# Changing a minibinder against PqqD, side chain by side chain

An exposed phenylalanine lies among the strands of this binding site, with other hydrophobic side chains on one side and arginines on the other. It belongs to the target, pyrroloquinoline quinone biosynthesis protein PqqD from unclassified Candidatus Rokubacteria.

Target sequence: MTRNGLPERVELASQVTVRLGPERGFLFHQRTGRIYSLSGTAALATARMAEGCSVDQVVDAVLDAFDADGGAVREGLQTLIDDLVREGLATVHG

Starting minibinder, 76 residues: MSPEDEAKYRELERQVEELVAALERLAERFPEIAKEFQDLIDNLEDALEASKSGDFGELEDDIKDIELIINWYEKQ

The predicted pose of the binder on its target:
């Protein structure tokens, strides 16, 4: 378990495609057809999860790319992870 | 950009234009998810602009994945 109660790792469901663009991204569930619009920060975070990064590595990547406040990043990431799990798009580990 | 890169950019630009037209038609068919289709259009246009650097990989991947989405909805 990382600081602030975030999981150590997030695994995306296998039928989920995530695309990171320069300004935004999207997530597509191939079975349901649902499309999820992602902000630039959420898209970066989700793409790094798909690559196998730990949550700590995801936080570092977002801080490096967006010059953002660490507390705000961790709060936003918690919300993103909760949303992904609730939608059946991801599972958490650790 | 080299002449080969310029030619590839224009070909990908043409493909993006076709996908945008398809997404606009889908937005009319499925108005409750029209915002999501518009967000895909915005993503394609951002990726096309970014590819002016001569790096086409991300744009090509976006085209492929958005084509799959378009195909999924066209079967509905």
């Amino acid at each position: 378990m990382t600081r602030n109660g975030l999981p150590e790792r997030v695994e995306l469901a296998s039928q989920v495609t995530v695309r990171l663009g320069p300004e935004r991204g999207f997530l597509f569930h191939q079975r349901t057809g649902r499309i999820y619009s992602l902000s630039g920060t959420a898209a970066l975070a989700t793409a790094r999860m798909a690559e196998g990064c730990s949550v700590d590595q995801v936080v570092d990547a977002v801080l490096d790319a967006f010059d953002a406040d660490g507390g705000a990043v961790r709060e936003g990431l918690q919300t993103l992870i909760d949303d992904l799990v609730r939608e059946g798009l991801a599972t958490v580990h650790g | 950009m080299s002449p080969e890169d310029e030619a590839k950019y224009r070909e990908l630009e043409r493909q993006v234009e076709e996908l945008v037209a398809a997404l606009e038609r889908l937005a009319e068919r499925f108005p409750e998810i029209a915002k999501e289709f518009q967000d895909l259009i915005d993503n394609l246009e951002d990726a096309l602009e970014a590819s002016k650097s001569g790096d086409f990989g991300e744009l090509e991947d976006d085209i492929k994945d958005i084509e799959l989405i378009i195909n999924w909805y066209e079967k509905q």

All structures and binding effects here come from computation, and none is measured. The binder lays helices 2 and 3 across the target's Phe26, Phe28 and Ile35, while its acidic residues face the target's Arg19 and Arg24.

## Design 1: N43W

Binder Asn43, on helix 2, rests against target Arg24 and Phe26. Tryptophan is predicted to be tolerated, with no clear gain, so the starting design stays. The indole also reaches target Arg19, Leu20, Gly21 and Gly25, but binder Leu40 loses target Ile35 and binder Asp61 loses Arg19. These losses may cancel the wider coverage.

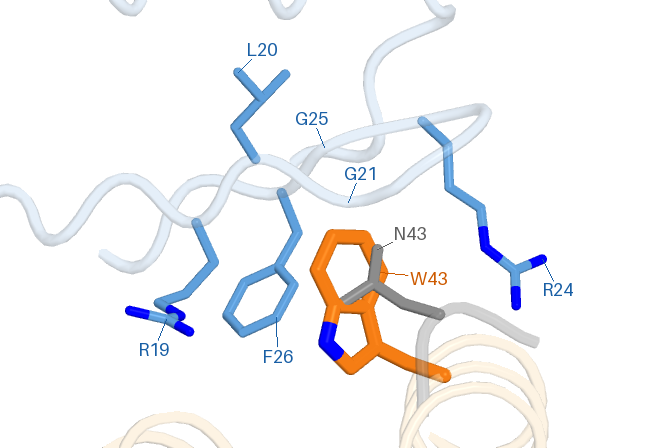
N43W, with the old side chain in gray, the new in orange, and target Arg19, Leu20, Gly21, Arg24, Gly25 and Phe26 in blue. Here and below, any dashes link polar atoms that lie close in one sampled model; the text counts only contacts that most of the models share.

## Design 2: N43L

The same Asn43, beside target Arg24 and Phe26, becomes leucine. This comes out ahead in the prediction and is carried forward. Leucine keeps both contacts and adds target Gly25. A medium-sized hydrophobic side chain probably suits the phenyl ring better than an amide, without tryptophan's bulk.

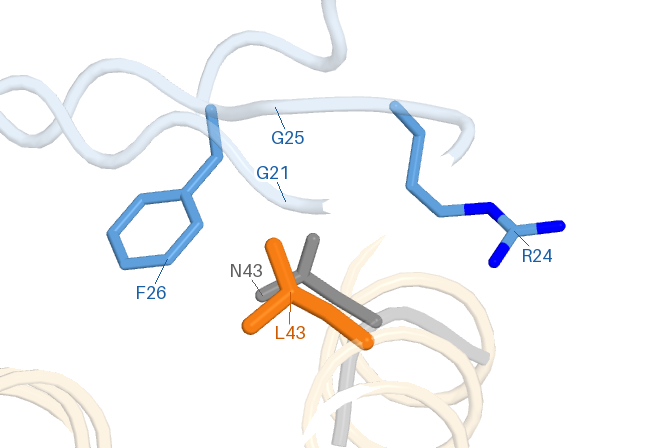
N43L beside target Gly21, Arg24, Gly25 and Phe26.

## Design 3: D61A

Binder Asp61, on helix 3, only grazes target Arg19. Alanine is predicted to be advantageous and joins the best design so far. It is just as marginal a neighbor of Arg19, so the contacts do not explain the gain. Alanine may stabilize the helix or ease repulsion among the binder's acids.

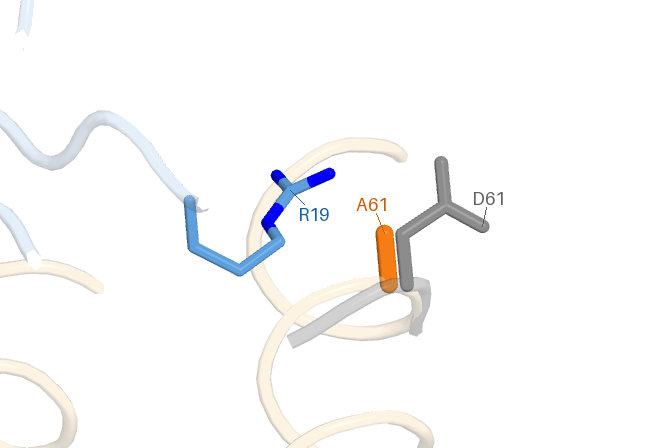
D61A near target Arg19.

## Design 4: I66V

Binder Ile66, on helix 3, leans on target Phe26. Shortening it to valine is predicted to be severely damaging, and isoleucine stays. Valine has no stable contact with the target, and binder Leu43 loses target Arg24 and Gly25. Isoleucine's extra carbon seems necessary to reach the ring and support the neighboring packing.

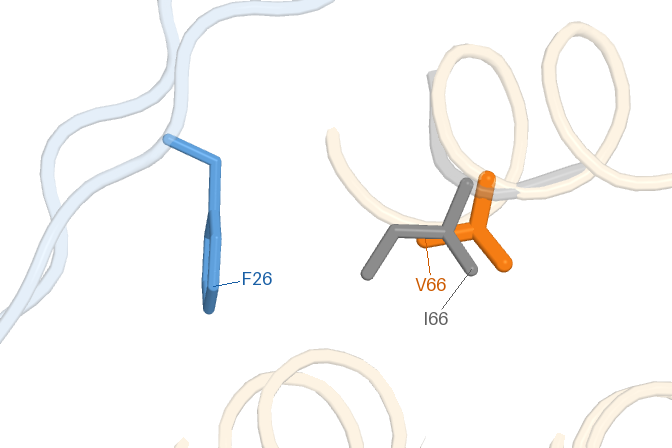
I66V with target Phe26.

## Design 5: D65N

Binder Asp65, on helix 3, touches target Thr17 and forms a salt bridge with Arg19. Asparagine comes out far behind in the prediction and is dropped. It merely brushes target Thr17, Val18, Arg19 and Phe26. Binder Asp42 also loses its bridge to target Arg24, and binder Asp46 loses target Pro22. Since the shape hardly changes, the missing charge is the likely cause.

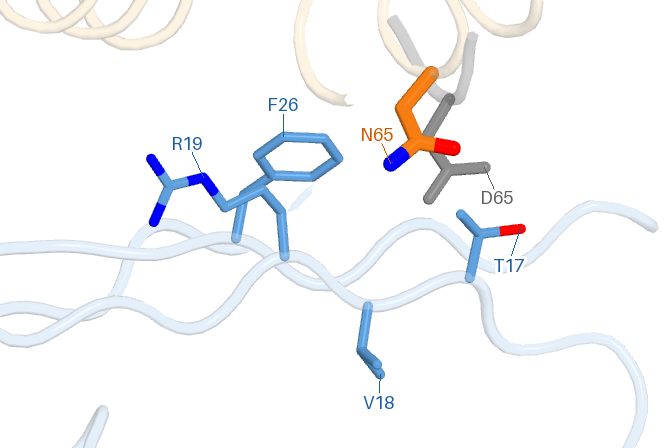
D65N with target Thr17, Val18, Arg19 and Phe26.

## Design 6: L40Y

Binder Leu40, on helix 2, sits against target Phe26. Tyrosine is predicted to be strongly damaging and is not kept. It touches target Phe26 and Ile35, but its neighbors rearrange. Binder Phe37 loses Ile35, binder Asp39 trades its hydrogen bond to target Ser37 for a bridge to Arg24, and binder Asp42 loses its own bridge. Binder Lys35 also brings a like charge near that arginine. The ring is probably too large for this space.

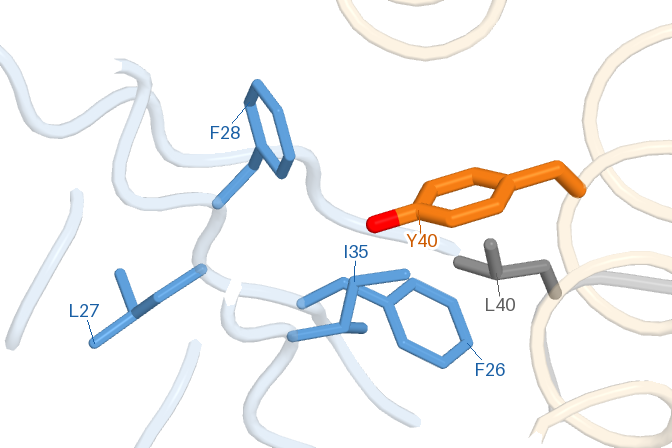
L40Y with target Phe26, Leu27, Phe28 and Ile35.

## Design 7: D62N

Binder Asp62, on helix 3, forms a salt bridge with target Arg19. Asparagine falls far behind in the prediction and is discarded. It still touches Arg19, as binder Ala61 now does, but the bridge is gone. Binder Glu58 loses its bridge too, and binder Asp65 its packing against that arginine. The amide apparently offers little in return for the charge.

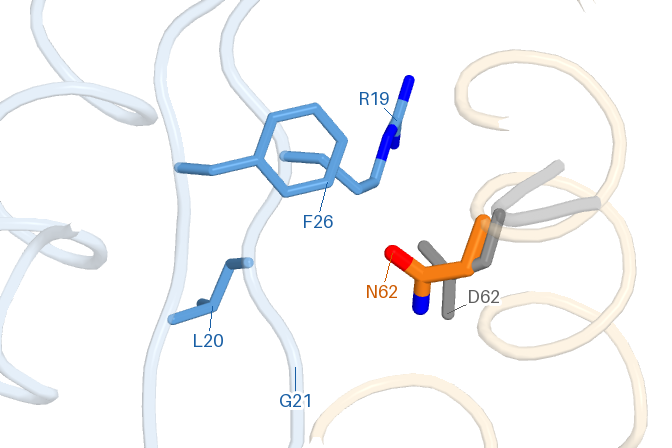
D62N with target Arg19, Leu20, Gly21 and Phe26.

## Design 8: E58V

Binder Glu58, on helix 3, also pairs with target Arg19. Valine is predicted to be highly damaging, so glutamate remains. Valine only skims target Leu20 and Gly21. Lost charge and shorter reach may both contribute.

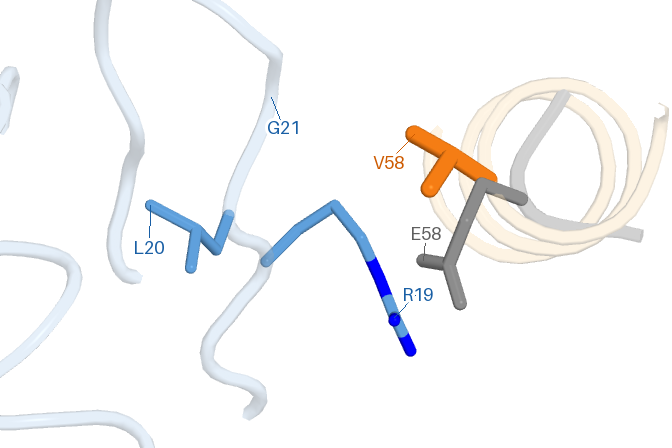
E58V near target Arg19, Leu20 and Gly21.

## Design 9: L43I

In the best design so far, Leu43 meets target Gly21, Arg24, Gly25 and Phe26. Its isomer isoleucine comes out far behind in the prediction, and leucine stays. The Gly21 contact disappears, and binder Asp46 loses target Pro22. Branching next to the backbone probably fits this loop poorly, suggesting that shape matters as well as hydrophobicity.

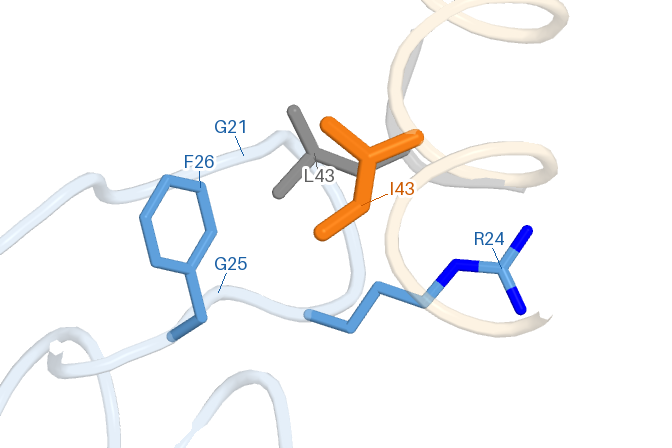
L43I beside target Gly21, Arg24, Gly25 and Phe26.

## Design 10: D62I

Binder Asp62, still bridged to target Arg19, becomes isoleucine. The change is predicted to be advantageous and is carried forward. Isoleucine lies against Arg19, and as with asparagine, binder Glu58 loses its bridge and binder Asp65 its packing there. This time, however, binder Ala47 and Ala50 meet target Pro22, and Glu58 meets target Gly21. Hydrophobic contact along the arginine and a closer fit to the loop may repay the lost charge in a way asparagine cannot.

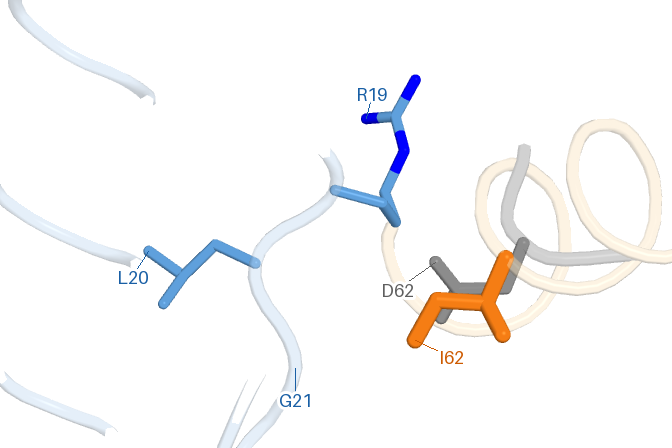
D62I with target Arg19, Leu20 and Gly21.

## Design 11: D46E/I69V

Binder Asp46, on helix 2, touches target Pro22 and bridges to Arg24, while binder Ile69, on helix 3, covers target Phe26, Phe28 and Ile35. They become glutamate and valine. The pair comes out ahead in the prediction, and both are kept.

Glu46 retains the bridge and touches target Glu23 instead of Pro22, while Val69 keeps the same hydrophobic partners. Binder Tyr73 gains target Ile35, but binder Leu43, Glu58 and Asp65 lose target Gly25, Pro22 and Phe26, respectively. The helices may settle more favorably, though neither change can be credited alone.

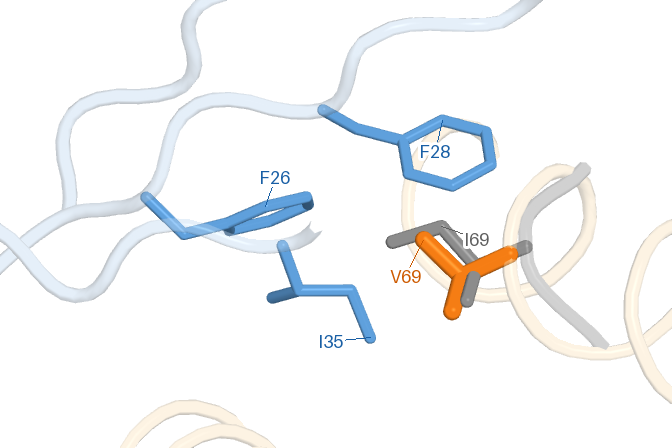
I69V with target Phe26, Phe28 and Ile35.

## Design 12: A61I

Binder Ala61 now rests against target Arg19. Isoleucine is predicted to be tolerated without improving matters, so alanine stays. The Arg19 contact persists, while binder Leu43 gains target Gly21 and binder Glu58 gains target Pro22. These extra contacts apparently add little.

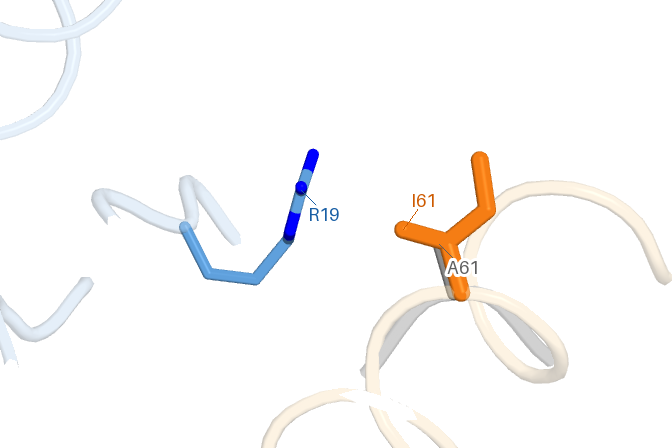
A61I beside target Arg19.

## Design 13: E36Q

Binder Glu36, on helix 2, touches target Ile35. Glutamine comes out level in the prediction and is not adopted. It makes the same contact, which probably depends on the side chain's carbons more than its charge.

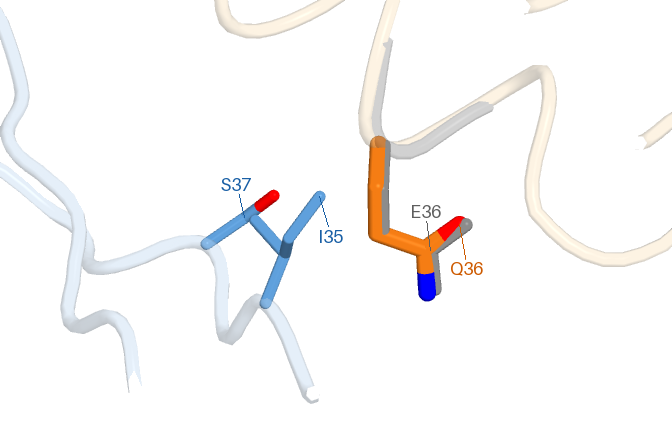
E36Q with target Ile35 and Ser37.

## Design 14: A61Y

Binder Ala61, next to target Arg19, becomes tyrosine. This is predicted to be tolerated, and alanine again stays. Tyrosine also contacts only Arg19. Since alanine, isoleucine and tyrosine fare alike, the earlier gain here may come from removing aspartate.

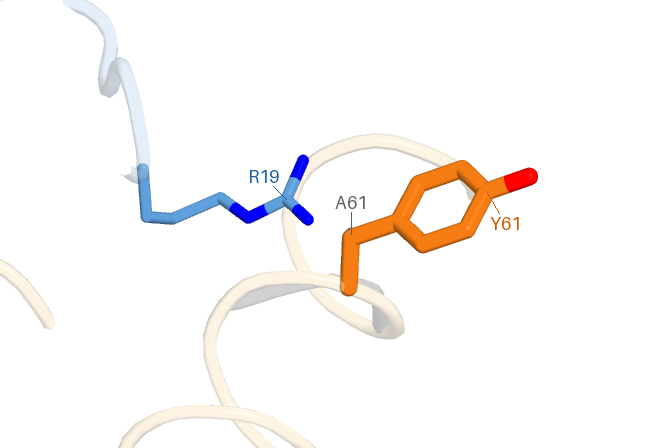
A61Y beside target Arg19.

## Design 15: Y73F

Binder Tyr73, on helix 3, touches target Gly33 and Ile35 and hydrogen-bonds to the Gly33 backbone. Phenylalanine comes out about even in the prediction, leaving tyrosine in place. The ring keeps Ile35 but loses Gly33, suggesting that the hydrogen bond contributes little.

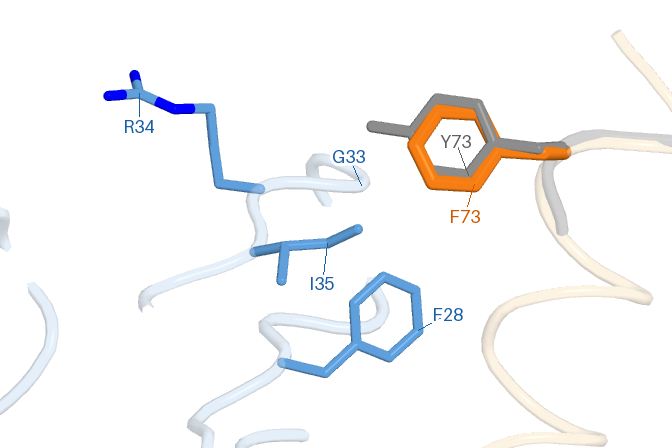
Y73F with target Phe28, Gly33, Arg34 and Ile35.

## Design 16: E46A/Y73E

Binder Glu46 touches target Glu23 and bridges to Arg24, while binder Tyr73 meets target Gly33 and Ile35. Changing them to alanine and glutamate is predicted to be severely damaging, and neither is kept. The binder cannot be placed reliably, so its new contacts are unknown. Losing the bridge, swapping a ring for a charge beside Ile35, or both could be responsible.

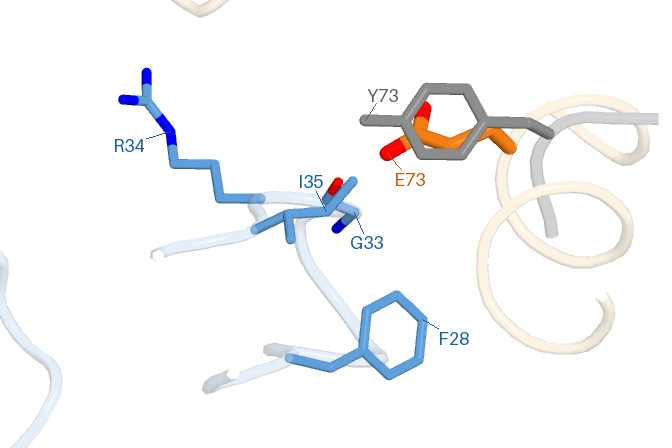
Y73E with target Phe28, Gly33, Arg34 and Ile35.

## The resulting design: N43L/D46E/D61A/D62I/I69V

Design 11 is the best overall. It comes out far ahead of the start in the prediction, with a confidently modelled interface.

Final sequence: MSPEDEAKYRELERQVEELVAALERLAERFPEIAKEFQDLIDLLEEALEASKSGDFGELEAIIKDIELVINWYEKQ

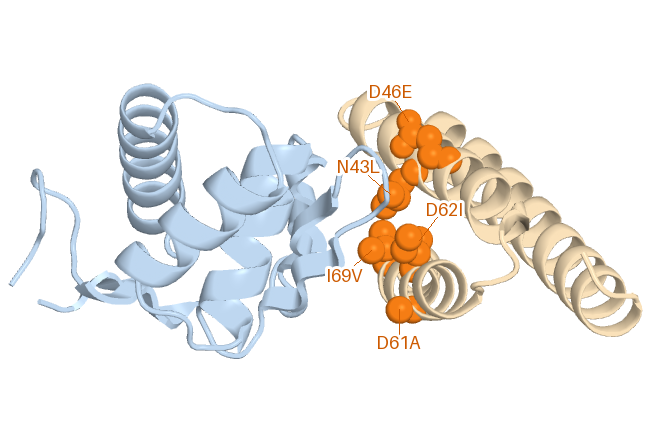
The final complex, with the target in pale blue, the binder in pale orange and the changed side chains as orange spheres.

## What PqqD wants from a binder

The predictions favor closely fitted hydrophobic side chains over the target's Phe26, Phe28 and Ile35. On the binder, that means leucine at 40 and 43, isoleucine at 66, and valine at 69, tested only together with Glu46. Binder Phe37, Trp72 and Tyr73 complete this cover. The first two are never varied, and phenylalanine serves about equally at 73.

Around the target's arginines, the predictions favor charge at selected places: binder Asp65 against Arg19, and binder Glu46 facing Arg24. Isoleucine is preferred to an acid at binder position 62. Glutamate is preferred to valine at 58, though that comparison precedes the loss of its salt bridge. Position 61 accepts varied uncharged side chains, and 36 accepts glutamine.

The predictions argue against tyrosine at binder position 40, isoleucine at 43, valine at 66, asparagine at 62 or 65, and alanine at 46 combined with glutamate at 73. Even a conservative change can carry a large predicted cost at this interface.